The target is a CheY-like chemotaxis protein from Stella.

Target sequence: MNGGDGQGLRVLLLEDEALVAMLMEDMLTDLGCVPVGPFAELAEAQAFVRANPQGMDAAIIDINVAGYPSYPLAQMLKETNVPFAFSTGYDVSGIEPEWRQYPWLRKPFMMPDLEQVLATLRSSVPA

Starting nanobody, numbered sequentially along the chain: DVQLVESGGGVVQPGGSLRLSCVASGYPVSFLSMGWYRQAPGKEREKVAHIATSGSTTYADSAKGRFTISRDESKNTVYLQMNSLRPEDTAAYYCRAADFSRFALYWGQGTLVTVSS

Backbone model:
């Protein structure tokens, strides 16, 4: 049972719009990933990451959740070496300068866009 | 526009079986990511089973080993075969389709499953 058989990439989702979260969950599932969450509140996602620092391989986090920026979660993921991307309805100018180097997805997006971001995140997962 | 119609619900004794059907119209089921969800009274709606556009399937822990999702492209239909039914499986069951080309979700109207003596 060795040799890296296909357990899917576990991807934490932070998204406060329920329909978008369900769609992203389905997209991830179709790509062979394992959605973690989805979480609709920043505090819940922070609590999960704090309690389960090895419970995800990557994350896709909405840049603004219920009117609050998600940078505190991004900082936690950075500190725990979990690769992540932002999702946003805005262009890059809506991202604070120190965070613009991280991958991001503009909603709405298509499967090839998600595949590309996941490929970037997968190459960043520690061995 | 995708429309989904569920059928096959009913009353069954514990240990029994039911097969739910979800007939899709407006788009081929092979291009849709499809799932079955259920909602018991006073509970939140929960995913039960999922079939990807590729045909790959996944299941909630509560359904594994008892339920099977499948797809028949010739009838444009997705099924949920439910075996070894228990009273806690009592719920309204909903079919959901995701159309990734339109970034859109569609729900059926639901079919009621009751498991009781």
């Amino acid at each position: 049972m060795n040799g890296g058989d296909g357990q899917g990439l576990r991807v934490l989702l932070l998204e406060d719009e329920a329909l978008v979260a369900m769609l992203m969950e389905d997209m991830l599932t179709d790509l062979g990933c394992v959605p973690v969450g989805p979480f609709a509140e920043l505090a819940e996602a922070q609590a999960f990451v704090r309690a389960n620092p090895q419970g995800m391989d990557a994350a896709i986090i909405d840049i603004n959740v219920a009117g609050y920026p998600s940078y505190p979660l991004a900082q936690m993921l950075k500190e725990t070496n979990v690769p992540f991307a932002f999702s946003t309805g805005y262009d890059v100018s809506g991202i604070e300068p120190e965070w613009r180097q991280y991958p991001w997805l503009r909603k709405p997006f298509m499967m090839p866009d998600l595949e590309q971001v996941l490929a970037t995140l997968r190459s960043s997962v520690p061995a | 526009d995708v429309q989904l119609v569920e059928s096959g619900g009913g009353v069954v004794q514990p240990g029994g079986s039911l097969r739910l059907s979800c007939v899709a119209s407006g788009y081929p089921v092979s291009f849709l990511s499809m799932g079955w969800y259920r909602q018991a009274p006073g509970k939140e709606r929960e995913k039960v089973a999922h079939i990807a556009t590729s045909g790959s399937t996944t299941y909630a822990d509560s359904a594994k080993g008892r339920f099977t999702i499948s797809r028949d492209e010739s009838k444009n239909t997705v099924y949920l075969q439910m075996n070894s039914l228990r009273p806690e499986d009592t719920a309204a069951y909903y079919c959901r389709a995701a159309d990734f080309s339109r970034f859109a979700l569609y729900w059926g109207q639901g079919t009621l499953v009751t498991v009781s003596s």

All structures and changes in binding described here are a computer model's predictions, not experimental observations.

What does T58I+A104T, in the binder's CDR2 and CDR3, do to the starting design?

The modelled interaction gets stronger, and this mutant becomes the reference. Binder T58 only grazes target T29, whereas the larger, nonpolar I58 rests against it. Position 104 just brushes target L23 either way. The added packing is a plausible cause, though the two replacements are not tested separately.

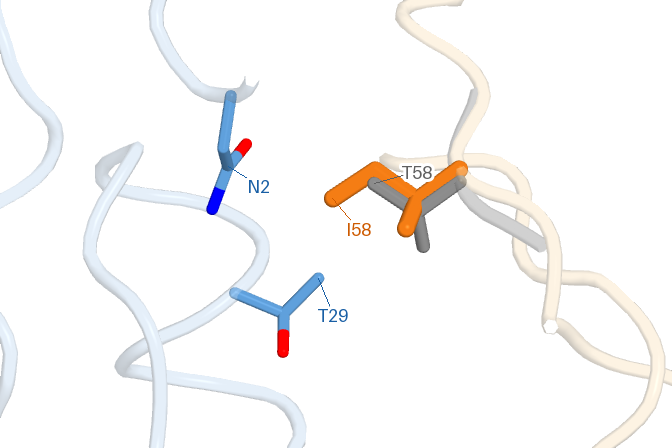
T58I beside target N2 and T29, with the old side chain gray, the new one orange and target residues blue. Only one of the repeated predictions is pictured each time, with dashes for its possible hydrogen bonds; the text goes by what most predictions agree on, which may be fewer bonds.

How does I58F+F100L, again in CDR2 and CDR3, compare?

Its predicted effect is negative, so the reference stays. F58 still meets target T29, but while the F100 ring lies against target L23, D26, M27, D30 and M111, leucine reaches only M27. Binder S33 switches its hydrogen bond from target D30 to D26, and binder A52 and T53 lose D30. A smaller side chain at 100 may unsettle the neighbouring contacts.

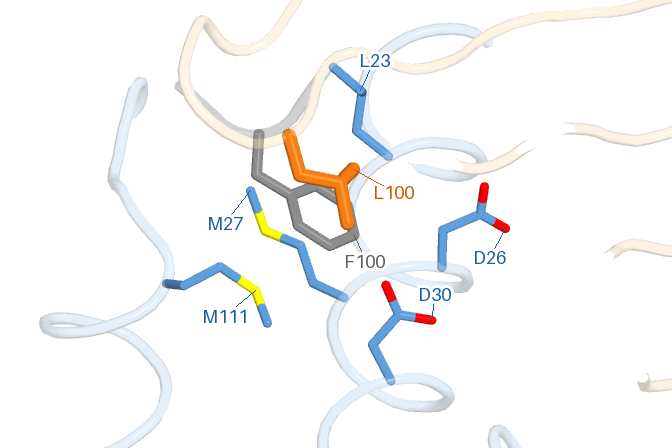
F100L with target L23, D26, M27, D30 and M111.

What happens with A52H in CDR2 and T104Y in CDR3?

The modelled interaction becomes much weaker. H52 touches target T29 as well as the D30 that alanine meets, but binder H50 loses its hydrogen bond to D30. Y104, like threonine, hardly reaches target L23. Crowding around D30 is one possible explanation.

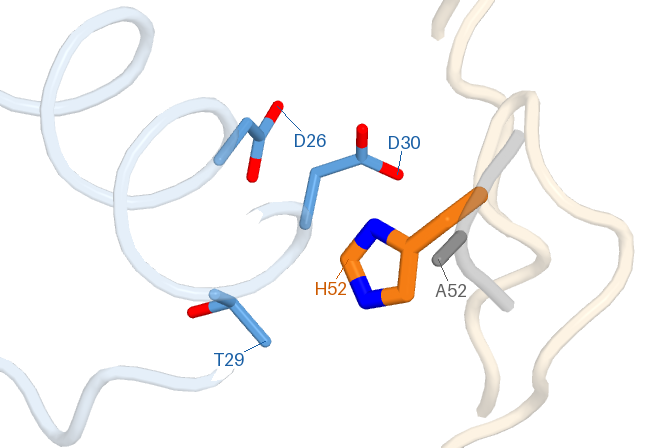
A52H with target D26, T29 and D30.

What about F100L+L105V, both in CDR3?

The predicted effect is strongly negative, and the model cannot place the binder reliably. In the reference, F100 covers the area around target M27, while L105 lies against target L19, M22 and L23. Shrinking both side chains may leave too little hydrophobic contact to hold the loop.

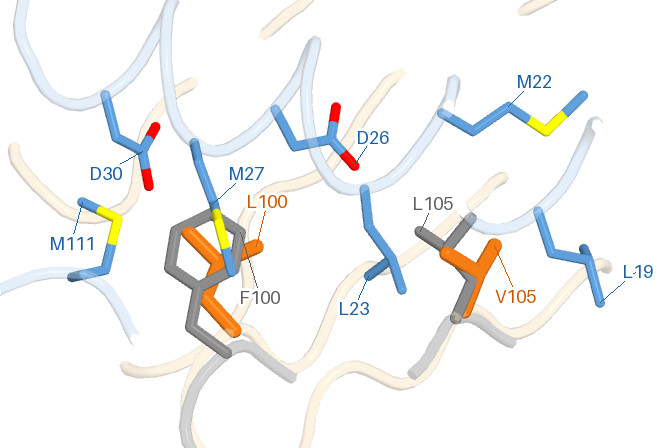
F100L+L105V with target L19, M22, L23, M27 and M111.

How does the binder respond to S33A in CDR1 with F103L in CDR3?

Its modelled interaction weakens. Alanine lacks the hydroxyl through which S33 bonds to target D30. L103 meets only target M110, leaving the V20, L23, M27, P108 and F109 patch that phenylalanine covers, and binder F100 loses target L23. Either replacement could be responsible.

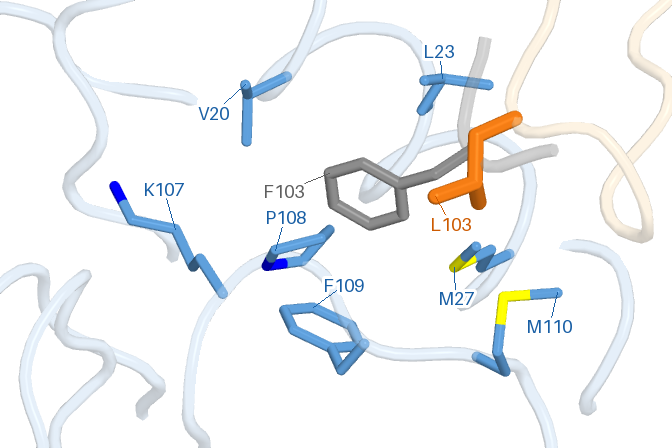
F103L with target V20, L23, M27, P108, F109 and M110.

What does F100V do by itself?

It has a large negative predicted effect, with no dependable binding arrangement. This single replacement shows how much rests on F100. Valine is hydrophobic too, but probably too short to span target L23, M27 and M111 as the ring does.

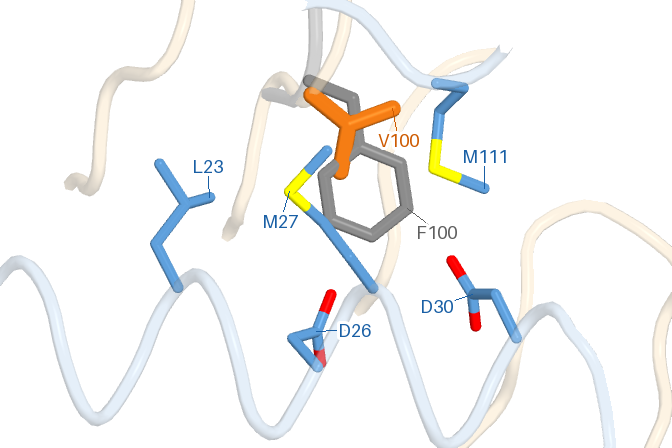
F100V with target L23, D26, M27, D30 and M111.

And A52V+F100I, in CDR2 and CDR3?

The modelled interaction gets far weaker, and the binder's placement is again uncertain. Valine adds bulk where A52 sits against target D30, and isoleucine lacks the flat face of F100. The result fits a need for that ring, though A52V may contribute.

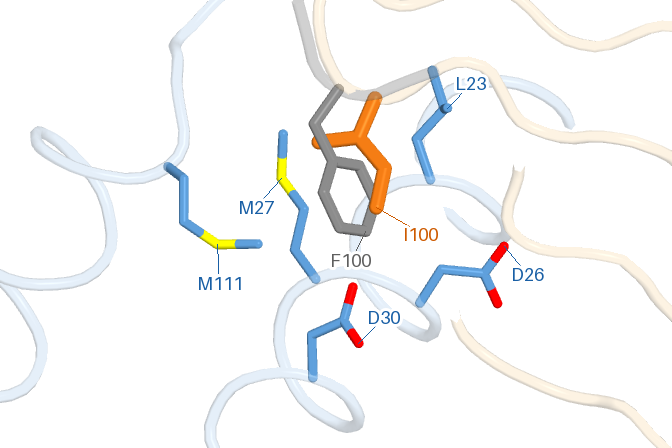
F100I with target L23, D26, M27, D30 and M111.

What comes of I58T+F103Y, which restores the original CDR2 threonine and adds a hydroxyl in CDR3?

The predicted effect is roughly neutral, and the reference is retained. T58 once more only skims target T29. Y103 keeps phenylalanine's contacts with target L23, M27, P108 and F109, but not V20. Tyrosine seems tolerated here, although opposing effects could be cancelling.

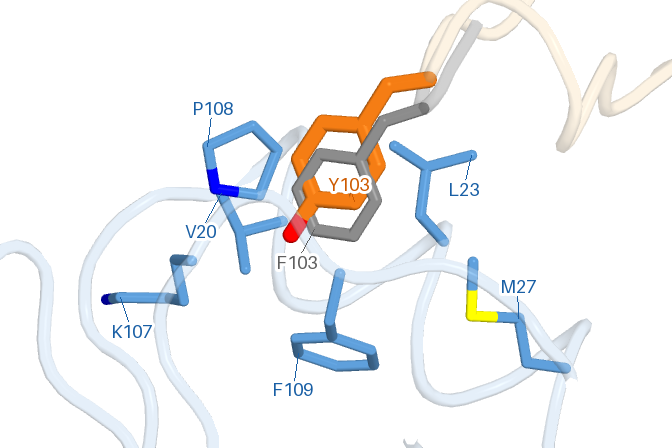
F103Y with target V20, L23, M27, P108 and F109.

How does S33N+F100Y, in CDR1 and CDR3, fare?

The modelled interaction is much weaker. N33 keeps serine's hydrogen bond to target D30, and Y100 keeps the ring's contacts while adding bonds to target D30 and the D26 backbone. However, binder A52 and T53 lose D30, and binder H50 loses D26. The new polar groups may displace CDR2 from its partners.

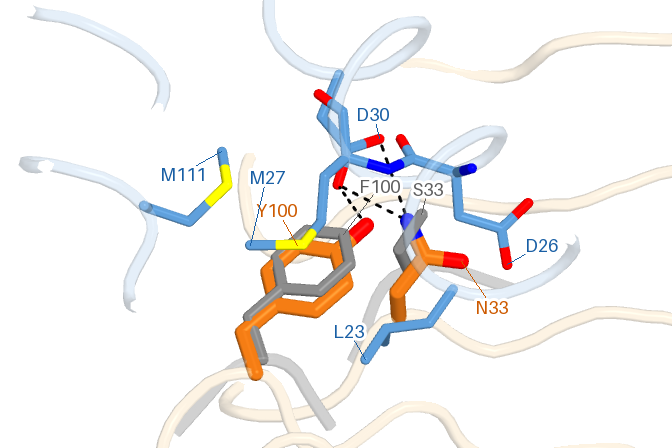
S33N+F100Y with target L23, D26, M27, D30 and M111.

What if tyrosine enters both CDR1 and CDR3, as S33Y+F103Y?

The predicted effect is heavily negative. Y33 trades serine's hydrogen bond for contact with target D26, T29 and D30, the very residues binder H50 now loses. Y103 again keeps the ring's contacts except target V20. Since F103Y also appears in a neutral mutant, bulk at 33 is the likelier cause.

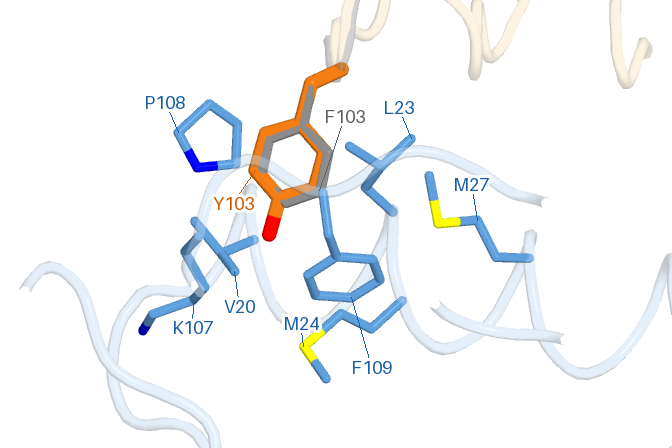
F103Y with target V20, L23, M27, P108 and F109.

What does F103W alone do in CDR3?

The modelled interaction strengthens, making this mutant the new reference. Tryptophan retains phenylalanine's contacts with target V20, L23, M27, P108 and F109, reaches K107, and forms a hydrogen bond to the F109 backbone. Its larger ring and indole NH seem well suited to a hydrophobic patch bordered by an accessible loop backbone.

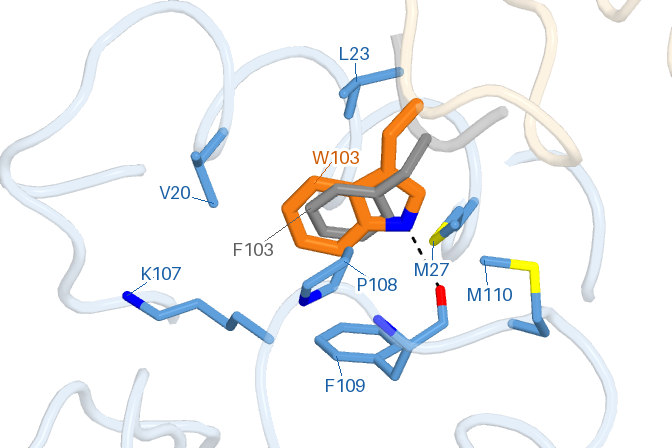
F103W with target V20, L23, M27, K107, P108 and F109.

What follows from H50A in CDR2 with R96V in CDR3?

A large negative effect is predicted, and the binder shifts position. H50 touches target D26 and T29 and bonds to D30, whereas alanine makes no lasting contact. V96 still meets target M22 but cannot form arginine's salt bridge with D26. Binder S33 also loses target D30. Removing these partners of the aspartates probably costs the binder its alignment.

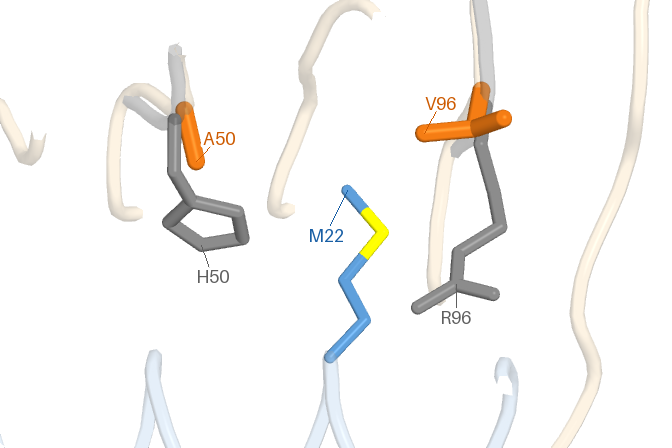
H50A+R96V near target M22, with the old binder laid onto the new pose.

How about the neighbouring CDR3 replacements F100Y+S101G?

The modelled interaction gets substantially weaker. Y100 adds hydrogen bonds to target D30 and the backbone of D26 and M27, and binder K47 gains a salt bridge with D26. Yet binder T53 loses its bonds to D30, and binder R96 leaves target M22. Position 101 stays at the fringe of target M110. As with the earlier F100Y mutant, the hydroxyl may compete for D30; glycine could also loosen the loop.

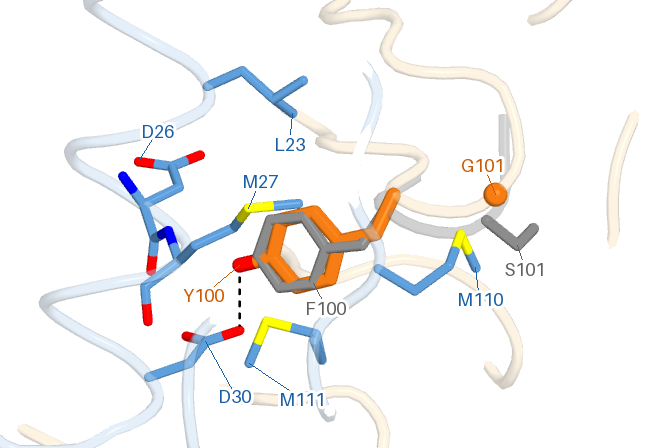
F100Y+S101G with target D26, M27, D30, M110 and M111.

What is the result of R96S+W103E, both in CDR3?

The predicted effect is sharply negative, and the binder docks differently. S96 loses the salt bridge to target D26 and scarcely reaches M22. E103 abandons tryptophan's whole patch and only grazes target L19. A negative charge is probably a poor match for that nonpolar surface, though both losses may count.

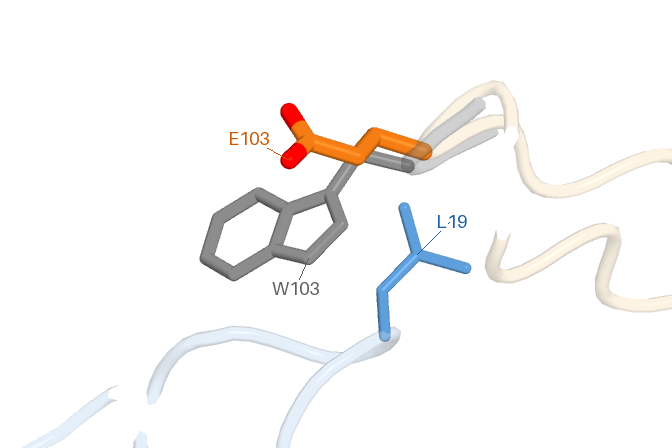
W103E near target L19, with the old binder laid onto the new pose.

Where does R96Y+S101V, in the same loop, leave the binder?

Its modelled interaction is weaker. Y96 touches and hydrogen-bonds to target D26, but lacks arginine's charge and its contact with M22. V101, like serine, hardly meets target M110. Binder Y37 and W107 pick up M22 and binder K47 pairs with D26, while binder A98 loses D26. These rearrangements apparently fall short of replacing arginine.

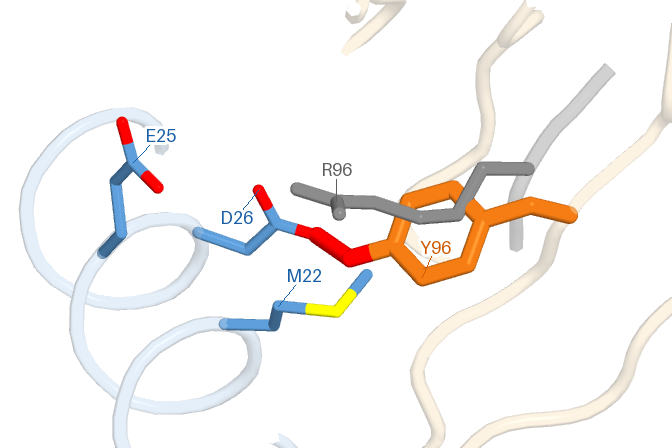
R96Y with target M22, E25 and D26.

What does T53I+L105I, in CDR2 and CDR3, bring?

The predicted effect is positive, and the mutant is carried forward as the reference. I53 gives up threonine's side-chain hydrogen bond to target D30 but keeps the backbone one. I105 meets target L19, M22 and L23 just as leucine does, and the binder's framework residue W107 now lies against M22. A snugger fit there is possible, but the contacts do not reveal which replacement helps.

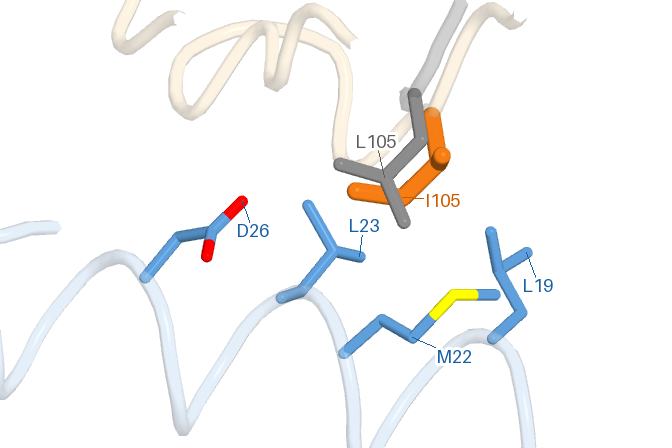
L105I with target L19, M22, L23 and D26.

What does S33I do on its own in CDR1?

The modelled interaction weakens greatly. Isoleucine presses against target D26 and D30 but cannot supply serine's hydrogen bond to D30. Binder H50 gains packing against D30, while binder F100 loses it. A bulky nonpolar group beside acidic side chains is probably unfavorable, and the mutants at 33 together suggest a need for something both small and polar.

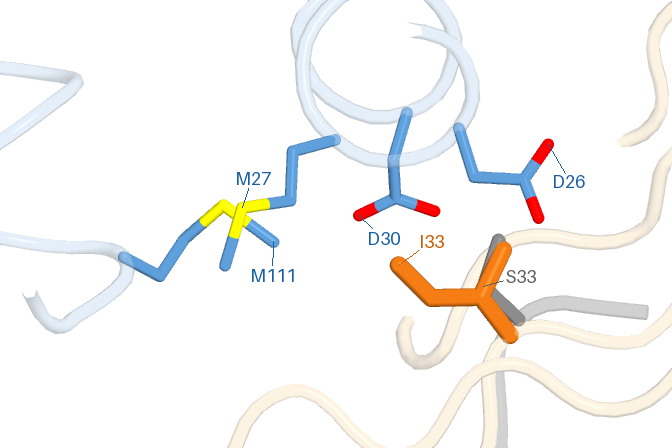
S33I with target D26, M27, D30 and M111.

How does the CDR2 pair I53F+I58Q turn out?

Its predicted effect is negative, so the reference stands. F53 preserves the backbone bond to target D30. Q58 touches target T29, as isoleucine does, and adds a hydrogen bond to its backbone. With no contact evidently lost, the decline is unexplained.

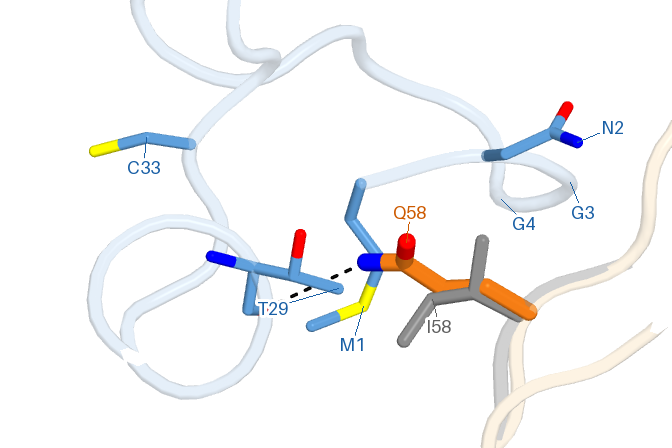
I58Q with target T29 and nearby N2, G3 and C33.

The best design overall is T53I+T58I+F103W+A104T+L105I, whose modelled interaction is much stronger than the starting nanobody's and whose interface is predicted with confidence.

Final sequence: DVQLVESGGGVVQPGGSLRLSCVASGYPVSFLSMGWYRQAPGKEREKVAHIAISGSTIYADSAKGRFTISRDESKNTVYLQMNSLRPEDTAAYYCRAADFSRWTIYWGQGTLVTVSS

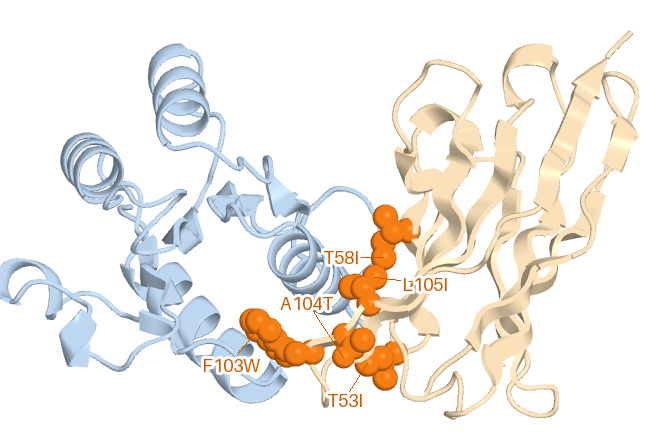
The final complex, with the target pale blue, the binder pale orange and the side chains that differ from the start as orange spheres.

What, then, does this target want from a binder?

The predictions favor hydrophobic CDR3 side chains over the target's nonpolar helical surface and adjoining loop. That means phenylalanine at binder position 100, against target M27 and M111; tryptophan at 103, covering target V20, L23 and P108 and bonding to the F109 backbone; and isoleucine at 105, against target L19, M22 and L23.

They also favor closely fitted polar partners for the target's aspartates: binder R96 for D26, and binder S33, H50 and the backbone of 53 for D30. Alanine at 52 and isoleucine at 53 and 58 suit this region, although, like I105, they are judged only through paired replacements.

The predictions argue against aliphatic residues or tyrosine at 100, bulk at 33 or 52, leucine or glutamate at 103, and removing the charge at 96. Extra hydrogen bonds do not ensure a stronger modelled interaction, especially when they disturb those already surrounding target D30.